# Antibody recognition of the strand face and diglycine tail of a MoaD/ThiS family protein

The binder covers a surface with two characters. One part is a sheet of strands, where nonpolar side chains sit among many arginines and a few acids. The other is the C-terminal tail, a flexible-looking run of small and nonpolar residues ending in two glycines, the motif on which this family carries sulfur. The binder is an antibody Fv, numbered sequentially along each chain as shown. All structures and all effects on binding described here are calculated; none has been measured.

Target, MoaD/ThiS family protein: MATQIVMDHSGDMRHHFDPTDAHASAEARRRFETLIAAGFTAAVRMRPGDVRRLTAFDPHADETVFFPRLVGG

Starting design, heavy and light chains: VH: EVQLVESGGGLVQPGGSLRLSCAASGFTFSSYFMNWVRQAPGKGLEWVANIMRNNDYRYYVDSVRGRFTISRDNAKNSLYLQMNSLRAEDTAVYYCARFVVGKPPKNPEEGNYWGQGTLVTVSS VL: DIQMTQSPSTLSASVGDRVTITCRASQSISSYLAWYQQKPRKAPKLLIYKASTLQSGVPSRFSGSGSGTEFTLTISSLQPDDFATYYCQQGNRLPYTFGGGTKVEIK

Modelled complex:
């Protein structure tokens, strides 16, 4: 199982999916692209507690994290 | 009232380590992302790292990745920065900061807050 | 990483002057830009967020404009309290980079 974790001002949402299932993987790619377009920063886990930025969907990533924009306020 | 108070700064030799702490009060600490920002003497601000609502996800500027670890203890309302393999260029005042993410704040209490900073000097 | 180029680095002005500070991003940051004021040995203070929204308690002589890659902080009539260093910060994506700063000095 792979996971996409979307974090925002109200909490986080976890989307678990089977990366070997073509339909589930396609949905995960669409979610990635939608979130990037909405301004999230995507990152992949390099090691526990450390992530690196992704610019494109990685079908081999176990965990992808989406960080919200900074408003400043 | 929201307060952030940093501590743990000091003088350390290159290659050494320090652990910074930030004590938070006046808000539900566990509900907020937290950040470290640093400022070298006479220089500008540099964002260093953030951490989500728990220790699961953290992001670092490339210059400190692999050497610094941001962490939090929500039971103690505390944010930490473990700094290892310190270099002269890490010399700076380090600020603990709470930034607003996602949507504009509804009220001033949900806003942007900074501590007063703690000085780290890495002497070669 | 998104580079933030701030100009001028230093600006001399008199009380009452209109002051304009510019920040340019190396790629679009939409409107996710904040402006900070910092006085010596103090933490930065947020003035403006989302490019143009004035933070609560900040005097109305401060204003911000711009989107995409070009942004401006304006002080319509400089006051003695406004001599400080100003920084922009982009919040569009990690890492949340700052501009190099603009020191506003008394002429």

In the starting model, heavy-chain CDR-H2 lies over the strands, with Y57 against the target's I5, M7, E63 and V65. Heavy-chain CDR-H3 follows the tail from P68 to G73, and the light chain closes over R69, L70 and V71 from the other side. Each step below is compared with the current lead, which at first is this starting design.

## The strand face: CDR-H2 and the tip of CDR-L3

The first step combines heavy-chain R53N + Y59R with light-chain S30K. Heavy-chain R53 hydrogen-bonds to the backbone of the target's D8 and H9 and rests on G11; heavy-chain Y59 covers V51, R53 and F67; light-chain S30 only grazes R69. The combination is predicted to weaken binding greatly, and the current lead stays. The model offers no trustworthy placement for the new residues, so their contacts cannot be read. One plausible factor is that Y59R swaps an aromatic ring for a positive charge beside the target's own R53.

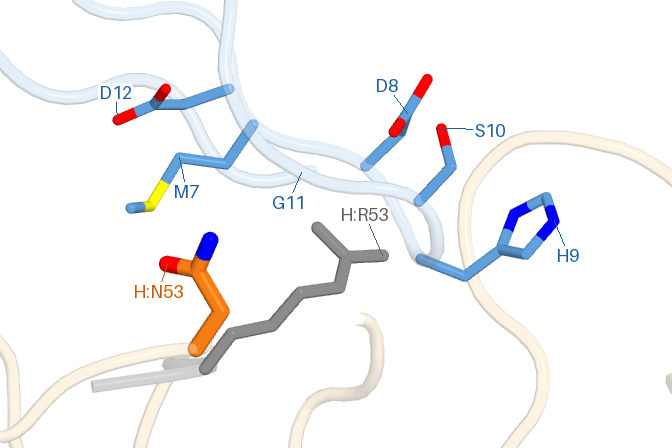
Heavy-chain R53N, old side chain gray and new one orange, near the target's D8, H9, G11 and D12 in blue. Only one of the repeated predictions is pictured each time, with dashes for its possible hydrogen bonds; the text follows the consensus of the predictions, so the two can differ.

The next step pairs heavy-chain P108D with light-chain R93F. Heavy-chain P108 has no steady contact with the target, while light-chain R93 sits close to the target's R53, like charge near like. The prediction rates the pair as neutral, so it is not carried forward. D108 also finds no steady partner, and F93 merely brushes T41 and R53. Removing the charge clash appears to be worth little here, perhaps because the phenylalanine makes so little contact in its place.

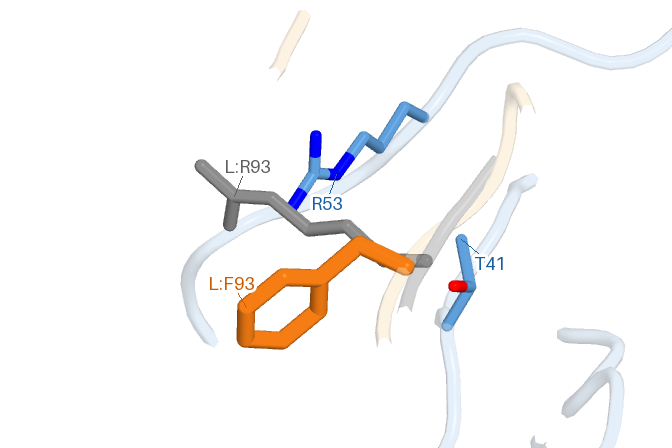
Light-chain R93F beside the target's T41 and R53.

Heavy-chain Y57R + light-chain Y32D + light-chain R93Y follows. Heavy-chain Y57 packs against the target's I5, M7, E63 and V65 and hydrogen-bonds to E63; light-chain Y32 stacks on R69; light-chain R93 is again the arginine near R53. This step comes out far behind in the prediction, and the lead is unchanged. The new side chains have no reliable modelled position. The loss of Y57's ring from a largely nonpolar patch is a likely contributor, but the three changes cannot be separated.

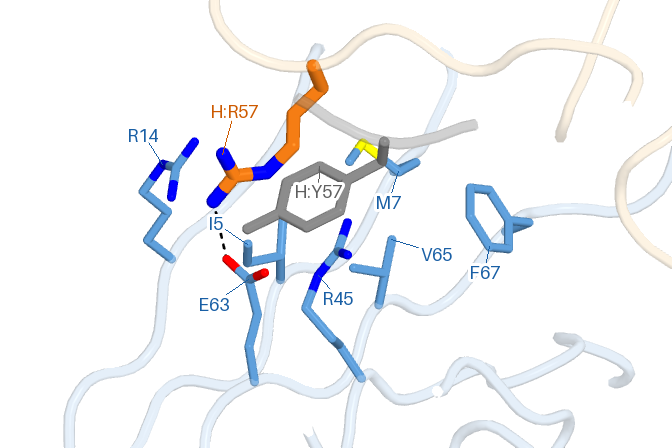
Heavy-chain Y57R near the target's I5, M7, R45, E63 and V65.

## The C-terminal tail and the light chain

This step makes heavy-chain R58A + light-chain A34F + light-chain Q55E. Heavy-chain R58 packs on the target's G49, whereas light-chain A34 and Q55 lightly touch G72 and G73. Together they are predicted to strengthen binding, and all three changes enter the current lead. F34 now packs on L70, V71 and G72, and E55 on G73, while A58 has only slight contact with V51. The broad nonpolar contact of F34 with the tail probably helps, though no variant isolates its share.

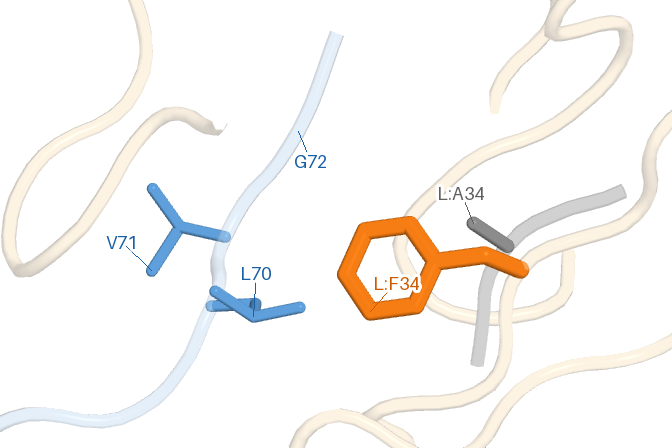
Light-chain A34F against the target's L70, V71 and G72.

Heavy-chain R53K is tried alone. In the current lead, heavy-chain R53 hydrogen-bonds to the backbone of the target's D8 and H9 and forms a salt bridge with D12. The predicted effect is neutral, and the arginine stays. K53 keeps only the hydrogen bond to the backbone of H9. Retaining a positive charge near an acidic stretch may be enough to offset the lost contacts.

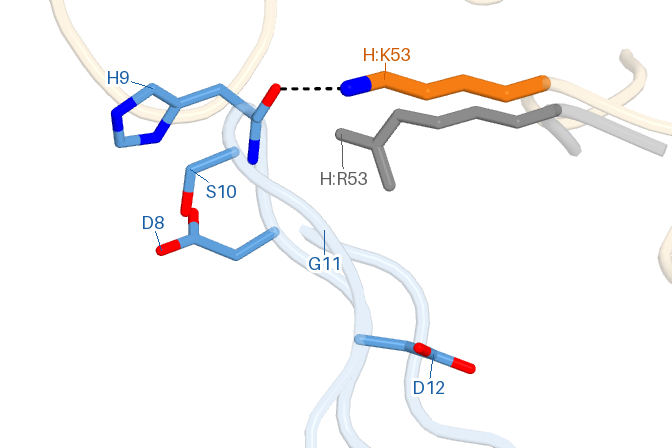
Heavy-chain R53K near the target's D8, H9, G11 and D12.

Light-chain S30E + K50I turns to the tail's flank. S30 barely reaches the target's R69, and K50 packs on V71. The pair ranks level with the current lead and is not adopted. E30 gains a salt bridge with R69, and I50 still packs on V71. The new charge pairing may add little because light-chain N92 already hydrogen-bonds to R69.

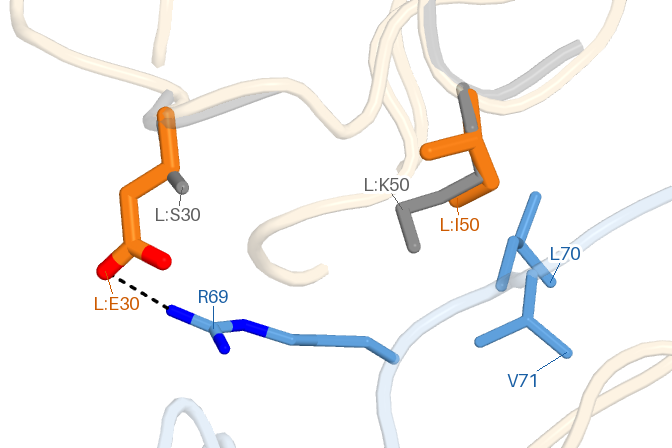
Light-chain K50I and S30E near the target's V71 and R69.

Light-chain G91E, a single change, alters a CDR-L3 glycine whose backbone hydrogen-bonds to the backbone of the target's L70. It is predicted to be deleterious, and the glycine remains. The backbone hydrogen bond survives, and E91 also packs on L70, but light-chain F34 loses its own contact with that leucine. A charged side chain is probably a poor companion for L70.

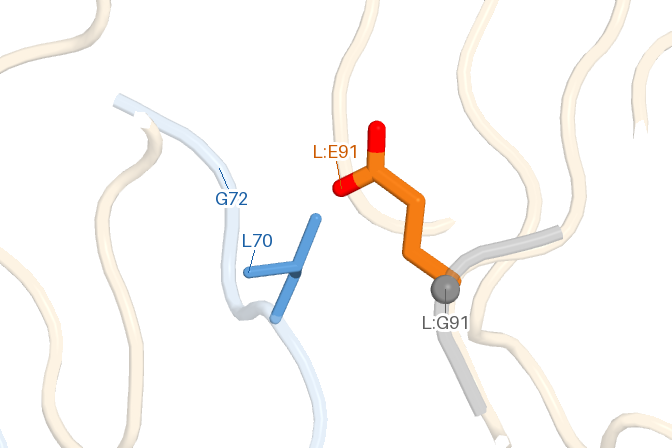
Light-chain G91E beside the target's L70 and G72.

Light-chain K50L returns to the position packed on the target's V71. It makes no clear difference in the prediction, so K50 is kept. L50 packs on V71 as the lysine does. With lysine, isoleucine and leucine all touching this residue, the position seems tolerant, at least of side chains long enough to reach it.

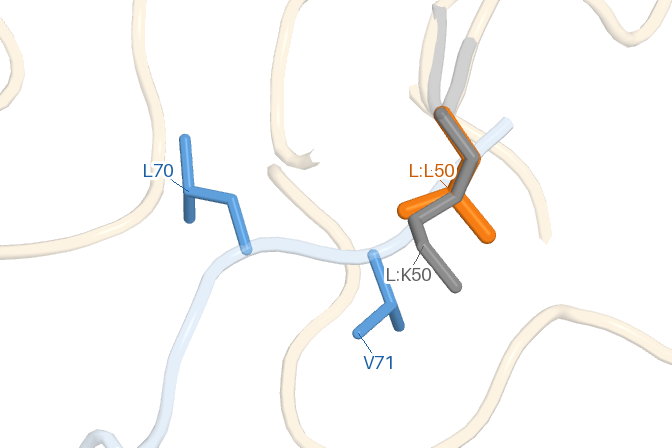
Light-chain K50L beside the target's L70 and V71.

## Loop ends: CDR-H2, CDR-L3 and the last glycines

Heavy-chain D56L + light-chain G91V changes one residue at each side of the interface. Heavy-chain D56 lightly touches the target's R45 and G49, and light-chain G91 holds its backbone hydrogen bond with L70. The pair is predicted to diminish binding severely, and neither change is kept. No dependable pose emerges for either residue. Extra bulk at 91 may disturb the close backbone pairing, but D56L could be equally responsible.

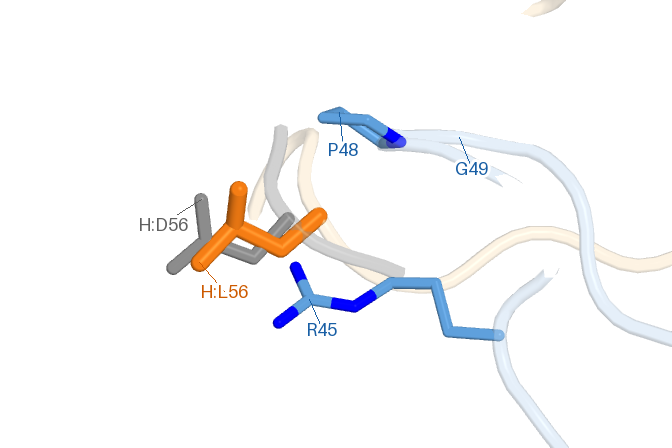
Heavy-chain D56L near the target's R45, P48 and G49.

Heavy-chain N112D + light-chain N92E + light-chain L94K comes next. Heavy-chain N112 just touches the target's G72 and G73; light-chain N92 hydrogen-bonds to R69; light-chain L94 packs on T41 and F67 and makes a backbone hydrogen bond to T41. The trio ranks lower, and the lead stands. D112 gains a backbone–backbone hydrogen bond with G73 and E92 a salt bridge with R69, yet K94 keeps packing only on F67. Lysine's charge may suit that nonpolar contact less well than leucine, although the losing change is not isolated.

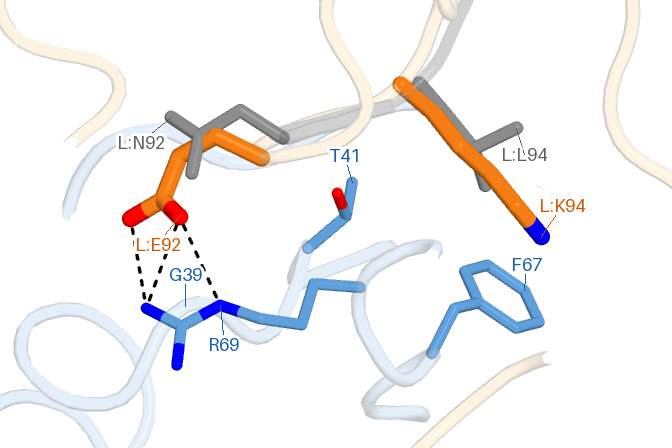
Light-chain L94K and N92E near the target's T41, F67 and R69.

Heavy-chain G102R + light-chain N92G addresses both sides of the target's R69. The backbone of heavy-chain G102 hydrogen-bonds to the R69 backbone, and light-chain N92 hydrogen-bonds to the same residue. The prediction puts this pair behind the current lead, which is retained. R102 loses its backbone hydrogen bond and only skims H9, S10 and V71, while G92 has faint contact with G39, T41 and R69. Losing both hydrogen bonds to R69 is the likeliest reason.

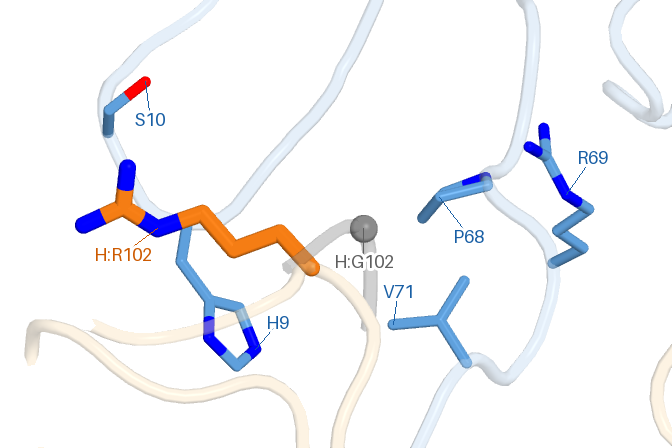
Heavy-chain G102R near the target's H9, P68, R69 and V71.

Heavy-chain Y57W + light-chain Y96L revisits the strand patch. Heavy-chain Y57 packs on the target's I5, M7, E63 and V65 and hydrogen-bonds to E63; light-chain Y96 packs on L70 and hydrogen-bonds to the backbone of P68. The two changes are predicted to be neutral together, and both tyrosines stay. W57 spreads over V44, R45 and V51 as well, but both side-chain hydrogen bonds disappear. Wider aromatic contact may roughly balance those losses.

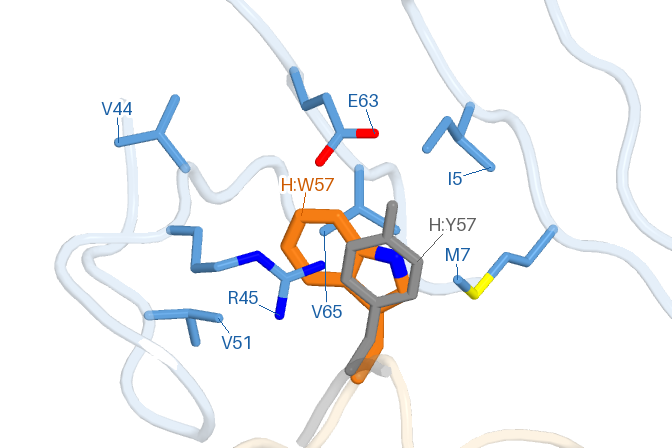
Heavy-chain Y57W near the target's I5, M7, V44, V51, E63 and V65.

Heavy-chain N54D + N112D puts an acid at two positions. N54 has no steady target contact, and N112 lightly touches the target's G72 and G73. The pair is predicted to boost binding, and both changes join the current lead. D54 still has no steady contact, while D112 forms a backbone–backbone hydrogen bond with G73. That bond may help, but it also appeared in the lower-ranked trio containing N112D, so the contacts leave part of the gain unexplained.

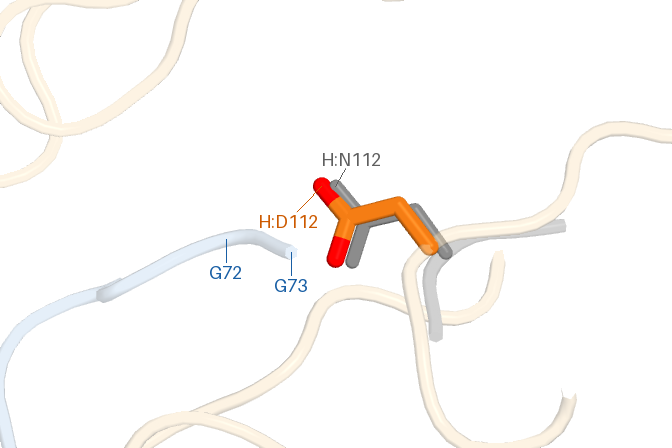
Heavy-chain N112D beside the target's G72 and G73.

Heavy-chain G102Y + G111L joins light-chain Y32R. Heavy-chain G102 makes its backbone hydrogen bond with the target's R69, G111 barely meets G73, and light-chain Y32 packs on and hydrogen-bonds to R69. This combination is predicted to be strongly deleterious, and the lead is unchanged. Y102 keeps the backbone bond and packs on R69, but L111 finds no steady contact, and heavy-chain D112 loses its hydrogen bond with G73. R32 now places like charge beside R69, a probable but unisolated cost.

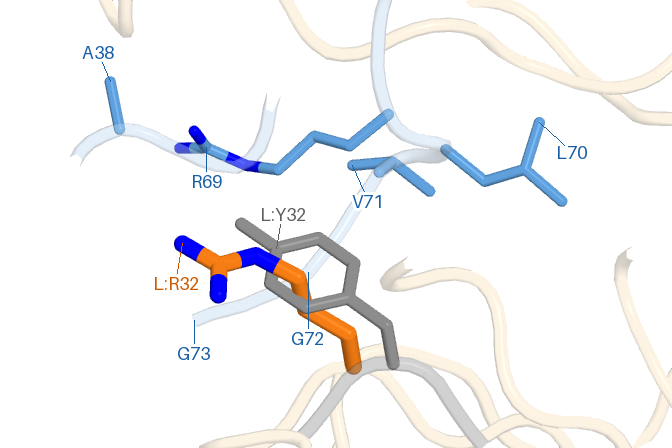
Light-chain Y32R near the target's R69, L70, V71 and G72.

## The F67 surface: CDR-L3, CDR-H1 and CDR-H2

Light-chain L94P is a single change at the residue that packs on the target's T41 and F67 and makes a backbone hydrogen bond to T41. It ranks much higher in the prediction and becomes part of the current lead. P94 keeps the packing on both residues but gives up the hydrogen bond. Elsewhere, heavy-chain F33 shifts its packing from P68 to F67. Proline's rigidity may favor a loop shape that suits the target, though the contacts alone do not account for so large a gain.

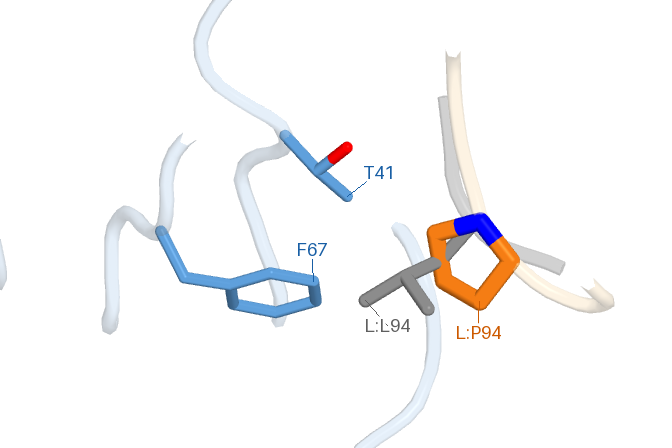
Light-chain L94P against the target's T41 and F67.

Heavy-chain F33I, also made alone, alters the CDR-H1 residue that now packs on the target's M7 and F67. It is predicted to weaken binding, so phenylalanine remains. I33 still packs on M7 but loses F67, and heavy-chain M52 lets go of F67 too. The smaller, non-aromatic side chain probably fills this nonpolar surface less well.

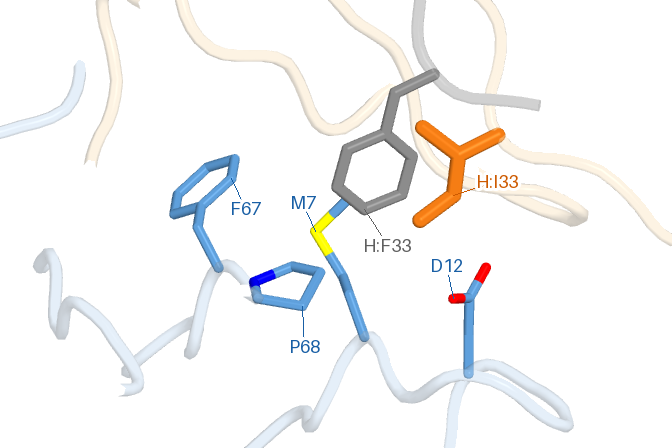
Heavy-chain F33I near the target's M7, D12, F67 and P68.

Heavy-chain A58T + K103S + light-chain Y96W follows. Heavy-chain A58 packs on the target's G49 and pairs through its backbone with V51; heavy-chain K103 packs on H9, and light-chain Y96 on L70. The step comes out far behind in the prediction, and none of it is adopted. T58 adds a hydrogen bond to the G49 backbone, S103 still packs on H9, and W96 reaches F67 as well as L70. These local contacts do not explain the fall, although heavy-chain F33 loses its packing on F67.

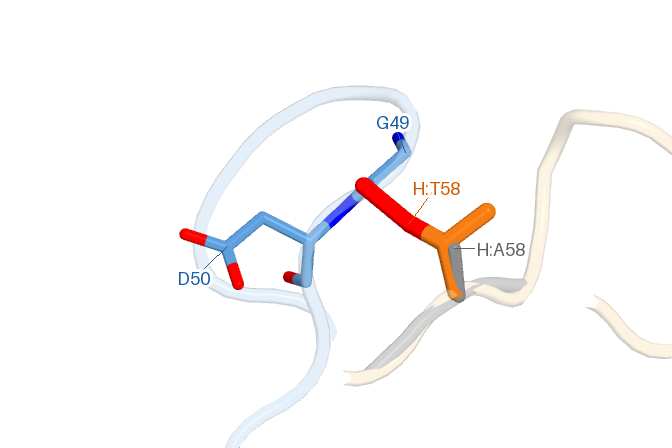
Heavy-chain A58T near the target's G49 and D50.

Heavy-chain Y57R + A58P + light-chain Y49S changes three contact residues. Heavy-chain Y57 packs on the target's I5, M7, R45, V51 and V65 and hydrogen-bonds to E63; heavy-chain A58 packs on G49 and pairs with the V51 backbone; light-chain Y49 packs on G72 and G73. Binding is predicted to weaken greatly, and the lead holds. R57 gains a salt bridge with E63 but sits near R14, while P58 and S49 make only slight contact. Replacing broad packing with a charge near R14 is a likely part of the cost.

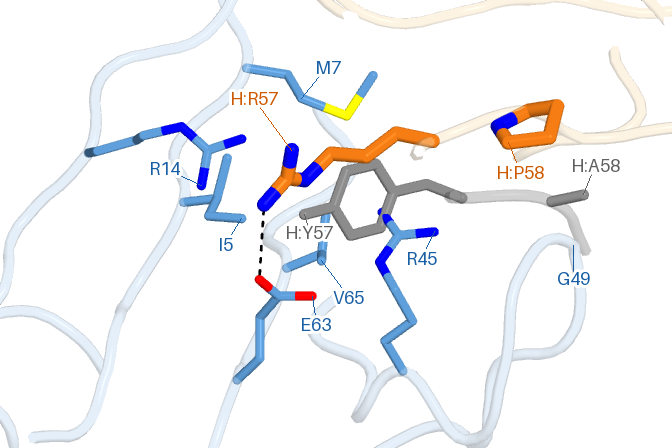
Heavy-chain Y57R and A58P near the target's I5, M7, R14, G49, E63 and V65.

## The resulting design

The best design carries heavy-chain N54D + R58A + N112D and light-chain A34F + Q55E + L94P. It ranks far higher than the starting design in the prediction.

Best design, heavy and light chains: VH: EVQLVESGGGLVQPGGSLRLSCAASGFTFSSYFMNWVRQAPGKGLEWVANIMRDNDYAYYVDSVRGRFTISRDNAKNSLYLQMNSLRAEDTAVYYCARFVVGKPPKNPEEGDYWGQGTLVTVSS VL: DIQMTQSPSTLSASVGDRVTITCRASQSISSYLFWYQQKPRKAPKLLIYKASTLESGVPSRFSGSGSGTEFTLTISSLQPDDFATYYCQQGNRPPYTFGGGTKVEIK

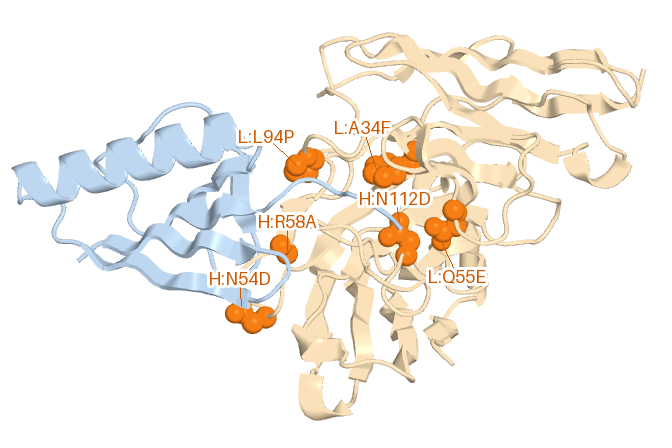
The whole complex, target pale blue and binder pale orange, with side chains that differ from the start as orange spheres.

## What this target wants from a binder

On the strands, the predictions favor aromatic side chains at heavy-chain 33 and 57. Phenylalanine at 33 covers the target's M7 and F67, and isoleucine alone does less well. At 57, tyrosine or tryptophan suits the patch around I5, M7 and V65, whereas arginine appears only in combinations that fall far behind. Heavy-chain 53 favors a positive charge near D8 and D12, with lysine an apparent equal of arginine. Alanine at heavy-chain 58 belongs to the best design; threonine and proline there came only in losing company, so their own effects stay uncertain.

Along the tail, close backbone pairing matters. Glycine is the safest choice at light-chain 91, where glutamate alone is unfavorable, and probably at heavy-chain 102, where larger residues were tested only alongside other changes. Phenylalanine at light-chain 34 offers nonpolar cover for L70 and V71, and aspartate at heavy-chain 112 can pair with G73, but both gains came in combinations. Light-chain 50 tolerates lysine, isoleucine or leucine against V71.

Around R69, light-chain Y32 and N92 are worth keeping, with the caution that their replacements were never tested alone. An added arginine beside R69 is best avoided. Next to T41 and F67, proline at light-chain 94 has the clearest support of any change, being both large in predicted effect and tested by itself. Overall, the predictions favor aromatic and nonpolar cover for F67, L70 and the strand patch, small residues where backbones meet, and positive charge only where target acids can receive it.